The target is a bacterial PBECR2 nuclease fold domain-containing protein, possibly just one domain of it. Its site combines hydrophobic and aromatic side chains on strands with part of a helix and several loops.

Target sequence: LGETNIEHMKSEHPDDFEKYFNQLKNILSAPDYIAKHPKKPSIEYIKVFYDEDKKDHVLVAVRASNRGVFYARSLFIMSDEKVEKYRKKGALIEYEKE

Starting nanobody (VHH): DVQLVESGGGLVHPGGSLRLSCAASGRTDGIFTMGWFRQAPGKDREFVAAIIFLPDRTYYADSVQGRFTISRDNDKNSVYLQMNSLKPEDTAVYYCAAGEFPRKPRSESGYDYWGRGTQVTVSS

Predicted structure:
Amino acid sequence: LGETNIEHMKSEHPDDFEKYFNQLKNILSAPDYIAKHPKKPSIEYIKVFYDEDKKDHVLVAVRASNRGVFYARSLFIMSDEKVEKYRKKGALIEYEKE
Amino acid sequence: DVQLVESGGGLVHPGGSLRLSCAASGRTDGIFTMGWFRQAPGKDREFVAAIIFLPDRTYYADSVQGRFTISRDNDKNSVYLQMNSLKPEDTAVYYCAAGEFPRKPRSESGYDYWGRGTQVTVSS
């Protein structure tokens, strides 16, 4: 994984960044779902975390630079509305673990 | 709009080694998977090896596991297939493939772009 756009992720969703940035490698190496951005060359890696009785779908958006190096650009917890929208569209593709 | 060019094929004796290269050019900023398939005369094209760029994972057909190694060059959009302990049954045209979505690395349906192929012949 190439250089990470830490400042953008932190400024975009500061609370989500604080909670889950330490999980960035886990999300990218073992996602539960992946999704393809409909217009950009961007793949969204999604991992479910359980915080006691709450279920967080944490999304990391990955893009390639013009040199083909991949980097994380966004990290945030998906809202319930966004999760439902992705499910209705069939956008949440289960990642093949084997 | 993505072009794949294979190189490194040739003739080698059983037990020998070859290193195949595949260079991707064009709109490569959306490529997340690259792989190798092969087709022997009169047979269906079959999966050989693949690498998903993120997460960085490699996949191998059972018939080549432990003998072949796929790797990539981060800065040049190239993948390589190091083929060791070659056997006559490895004789085939080897095709490079590239995909925009890191899913189904062992299936042709996981790939959007294909090279023209390079011949590998293992014979005494």

Every structure and outcome here is computed, and none has been confirmed by experiment. Residues are numbered sequentially along each chain, not by an antibody scheme, and swaps are always in the binder.

What does D29->E + I31->S + F53->E + L54->G do to the starting design?

Prediction: The complex is destabilized. In CDR2, F53 rests on target F70 and L54 on target L1, L28, Y45 and V62. The variant has no reliable pose, but a charge and a missing side chain probably suit this greasy patch poorly. The start remains the current lead.

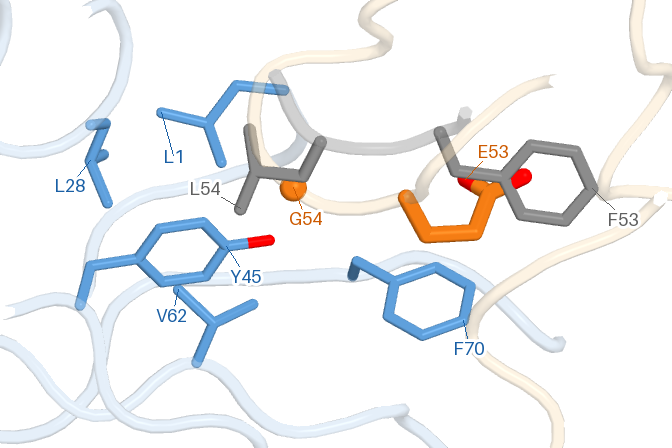
L54->G and F53->E by target L28, Y45 and F70, with old side chains gray, new ones orange and target residues blue. These views use one predicted model apiece and draw its polar contacts as dashes; a bond that most other predictions lack is treated as absent in the text.

How does F32->S + F53->V + L54->N + F101->E fare?

Prediction: It is a poorer predicted binder, with uncertain placement. Three aromatic rings disappear, including binder F32 against target I43, V62 and F70, and binder F101 around target I34. The mostly polar replacements likely cover these surfaces less well.

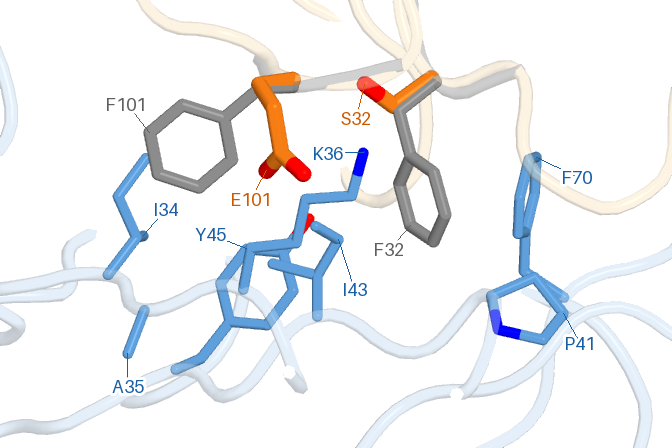
F101->E and F32->S near target I34, I43 and F70, with the variant laid onto the earlier pose.

What about I52->A + P55->E?

Prediction: The effect is negative. Binder I52 only grazes target Y95, while binder P55 sits against target S29 and Y95. Losing proline's rigid ring may loosen CDR2, though no dependable pose shows this.

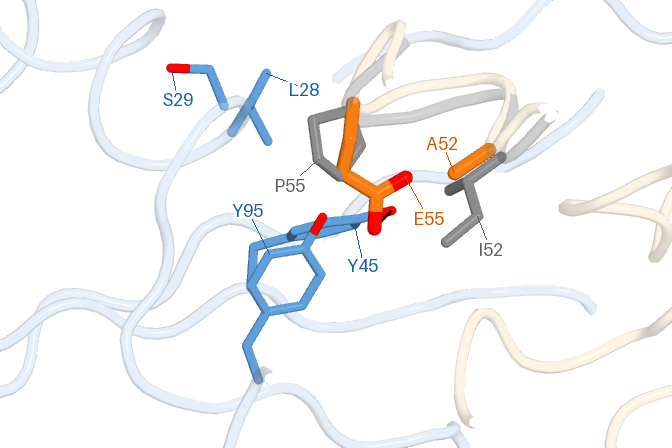
P55->E and I52->A beside target S29 and Y95.

What follows from D29->S + L54->I + E100->A + F101->P?

Prediction: This step is predicted to stabilize the complex and becomes the current lead. Binder I54 keeps the backbone hydrogen bond to target Y45 and packs against L28, Y45 and now F70, leaving L1 and V62. Binder P101 covers just target I34 and I43, A100 gives up the salt bridge to target K36, and binder S29 merely brushes the surface. Isoleucine's branching or a stiffer CDR3 may help, but the contacts, mostly losses, do not explain the gain.

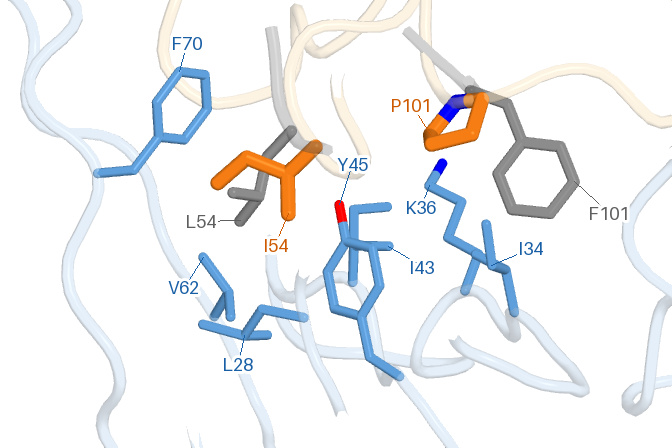
L54->I and F101->P among target L28, I34, I43, Y45 and F70.

Where does F32->L + I54->T + R103->G take the design?

Prediction: It becomes a far poorer predicted binder, without a trustworthy pose. Binder F32 and I54 both meet target F70, and R103 leans on target I93. Shrinking all three plausibly removes too much nonpolar surface.

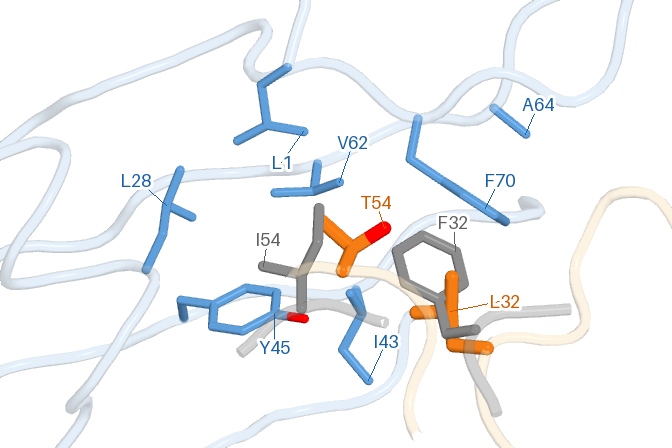
I54->T and F32->L near target L28, I43, Y45 and F70.

What happens with P105->I + S107->D in CDR3?

Prediction: The effect is positive, and both swaps join the current lead. Binder position 105 shifts its light touch from target E96 to Y95, while 107 makes no lasting contact either way. Binder P102 gains a backbone hydrogen bond to target Y95, although binder P55, R57 and R103 lose contacts. The benefit may come indirectly, through loop shape.

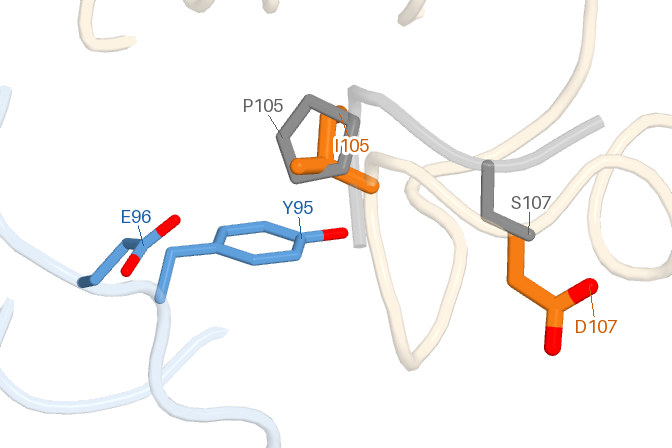
P105->I and S107->D with target Y95 and E96.

How does the complex respond to I52->L + P55->Q + Y59->E + R106->H?

Prediction: It is strongly destabilized, and the pose becomes uncertain. In the current lead, binder Y59 hydrogen-bonds to the backbone of target E96, and binder R106 forms a salt bridge with that glutamate. An added acid and a mostly neutral histidine probably suit it badly. Binder I52 and P55 also risk their packing on target Y95, S29 and P31.

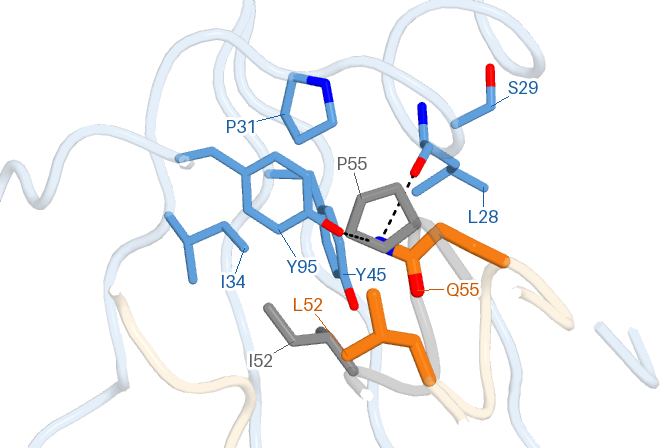
P55->Q and I52->L near target S29, P31 and Y95.

What does T33->S + P102->F bring?

Prediction: The effect is strongly negative. Binder F102 settles against target I34 and I43, but the backbone hydrogen bond to target Y95 goes, and CDR2 contacts shift. Binder position 33 has no steady contact before or after, so any cost there is presumably indirect. The contacts do not clearly explain so large a drop.

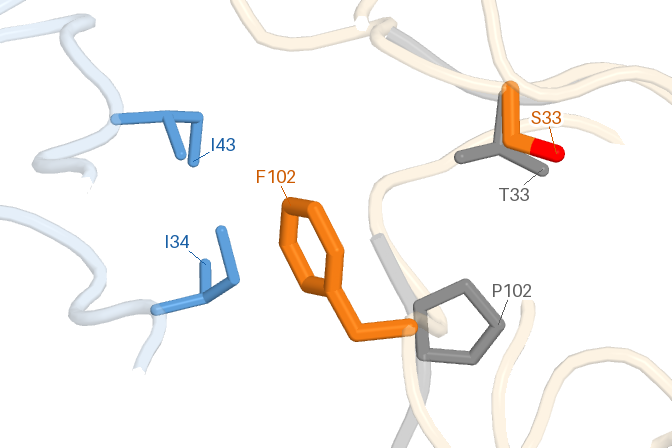
P102->F and T33->S with target I34 and I43, the old binder laid onto the new pose.

What if S29->D + I54->L + P101->F + I105->P restores those starting residues?

Prediction: The result is a much poorer predicted binder. Yet binder D29 gains a backbone hydrogen bond to target N66, L54 regains target V62, and F101 reaches target A35, K36 and I93 while leaving Y95. Broader contact does not guarantee a better prediction, and CDR3 shape may matter more.

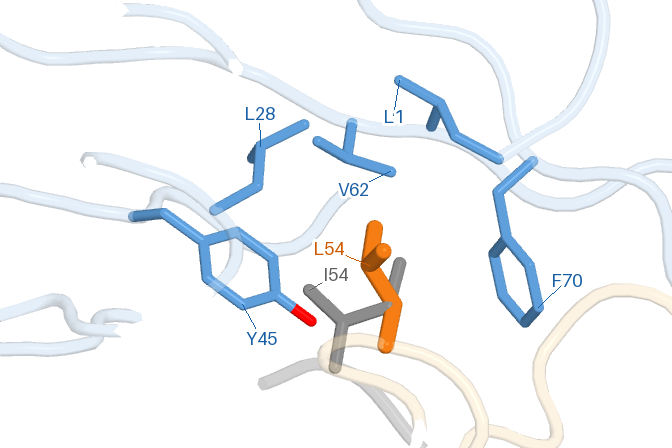
I54->L among target L28, Y45, V62 and F70.

How does I31->L + F32->I + R106->K play out?

Prediction: It is expected to destabilize the complex sharply, and no convincing pose emerges. Binder I31 only skims target F70, but F32 spans target I43, V62, R63 and F70. Isoleucine may not replace that flat ring, and lysine may not hold target E96 as arginine does.

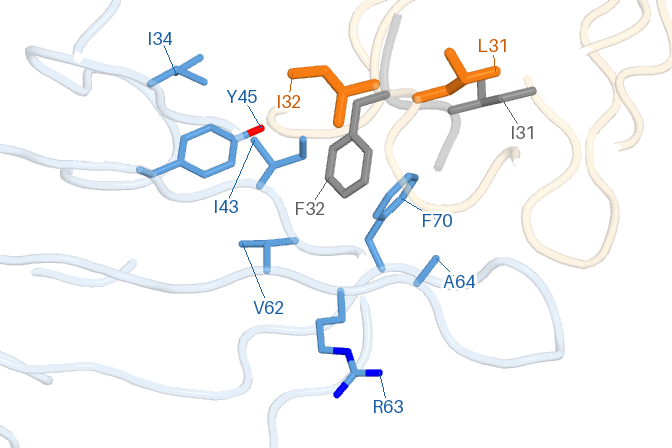
F32->I and I31->L by target I43, V62, R63 and F70.

And F32->H + I105->M + R106->K?

Prediction: The effect is strongly negative. Binder H32 keeps target I43 and F70 but loses V62 and R63, and K106 drops the salt bridge to target E96. Binder M105 now packs against target Y95, apparently too little to offset a smaller, more polar ring and a lost charge pair.

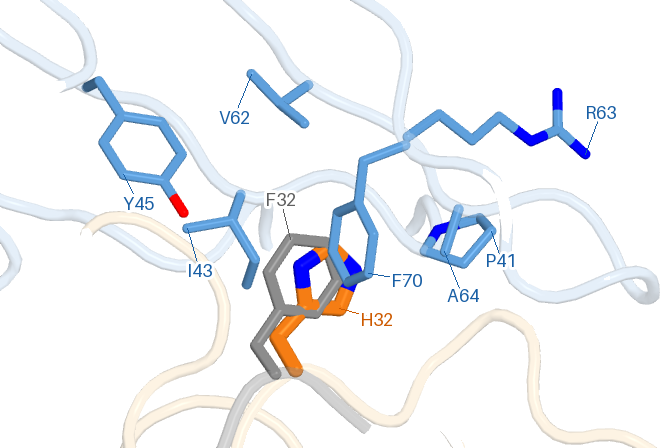
F32->H near target I43, V62, R63 and F70.

What comes of P102->F + E108->P + G110->E?

Prediction: This is a better predicted binder and becomes the current lead. Binder F102 lies across target I34, K36, I43 and Y95, and its backbone hydrogen-bonds to that of target E96. Binder T28 and R57 gain hydrogen bonds to target N66 and Y95, respectively. Binder positions 108 and 110 have no steady contacts, old or new. Since P102->F fares badly alongside T33->S, its value probably depends on how the accompanying swaps shape the loops.

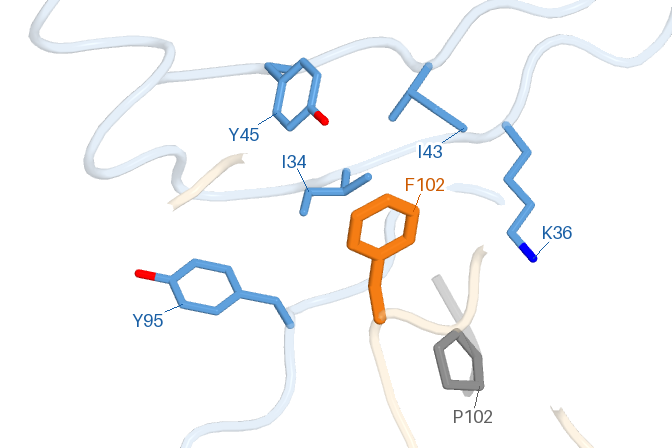
P102->F among target I34, K36, I43 and Y95, the old binder laid onto the new pose.

What is the effect of T28->S + F53->W + P55->A + R106->K?

Prediction: The complex is greatly destabilized, leaving placement unclear. Alanine likely cannot fill binder P55's place against target S29, P31, Y45 and Y95, and tryptophan may crowd target F70. The polar links to target N66 and E96 are also at stake.

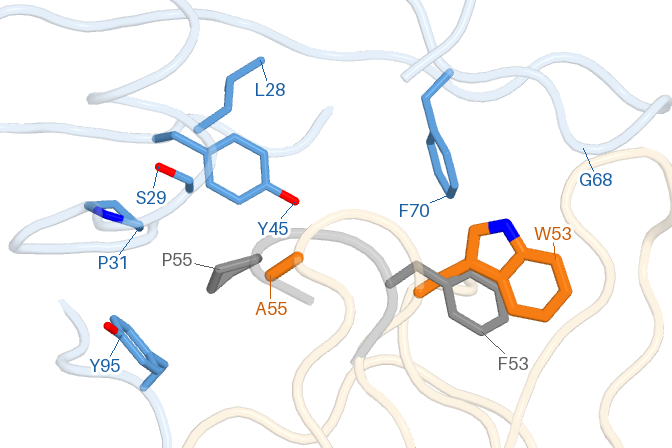
P55->A and F53->W near target P31, F70 and Y95, with the variant laid onto the earlier pose.

How about G26->N + F32->L in CDR1?

Prediction: Modelled binding is far poorer, with no settled pose. Leucine may cover target I43, V62, A64 and F70 less fully than phenylalanine. Binder G26 hardly meets target N66, though its flexibility could also matter.

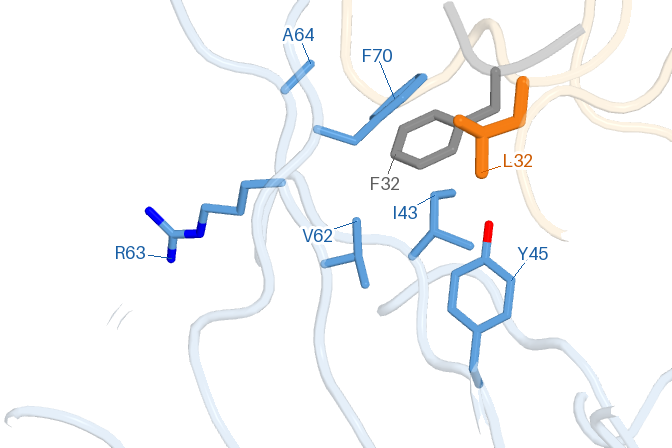
F32->L beside target I43, V62, A64 and F70.

What does F53->T + F102->L do?

Prediction: This step strongly destabilizes the modelled complex. It removes one ring from target F70 and another from the patch around target I34 and Y95. Reduced packing is a plausible cause, although the new contacts cannot be read reliably.

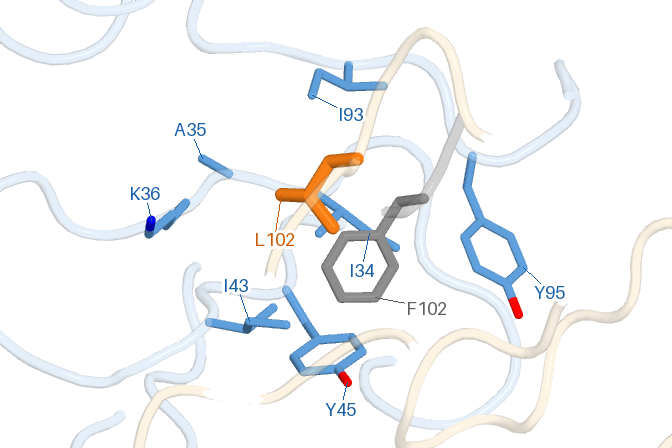
F102->L near target I34, K36, I43 and Y95.

How does F53->L + Y59->F compare?

Prediction: The effect is heavily negative, and the pose is unresolved. Binder Y59 lies against target E96 and E98, and phenylalanine lacks the hydroxyl that presumably bonds to the E96 backbone. Losing binder F53's ring beside target F70 could matter as much.

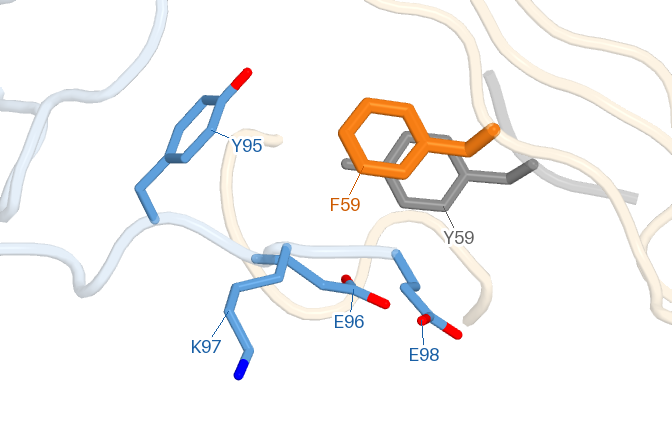
Y59->F beside target Y95, E96, K97 and E98.

What happens with F32->L + I54->L?

Prediction: It is a much poorer predicted binder that cannot be placed with confidence. Both binder positions contact target F70 in the current lead and both stay hydrophobic, which suggests that this patch is sensitive to shape as well as greasiness.

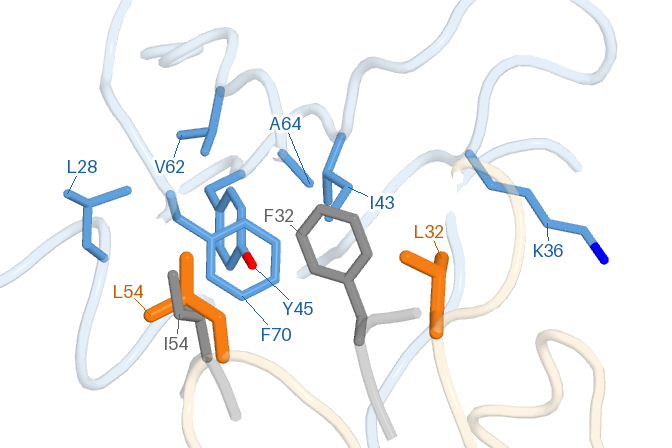
I54->L and F32->L among target L28, I43, Y45 and F70.

The best design overall carries D29->S + L54->I + E100->A + F101->P + P102->F + P105->I + S107->D + E108->P + G110->E. It is a far better predicted binder than the start, with a moderately confident interface.

Final sequence: DVQLVESGGGLVHPGGSLRLSCAASGRTSGIFTMGWFRQAPGKDREFVAAIIFIPDRTYYADSVQGRFTISRDNDKNSVYLQMNSLKPEDTAVYYCAAGAPFRKIRDPSEYDYWGRGTQVTVSS

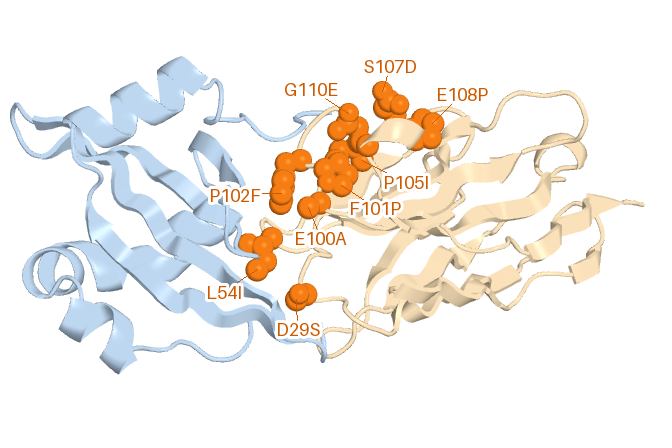
The final complex, with the target pale blue, the binder pale orange and side chains that differ from the start as orange spheres.

Against this target, the predictions favor a hydrophobic cluster around target F70: phenylalanines at binder 32 and 53 and isoleucine at 54, with proline at 55 alongside. In CDR3, they favor P101 and I105 with their accompanying swaps, and F102 over target I34, I43 and Y95 when P108 and E110 come with it. Target E96 appears to be the polar anchor, held by binder Y59, R106 and the CDR3 backbone.

They disfavor small or polar residues in the cluster, and even mild changes such as leucine at binder 32 or lysine at 106. Because every step combines swaps, these preferences for individual positions remain inferences.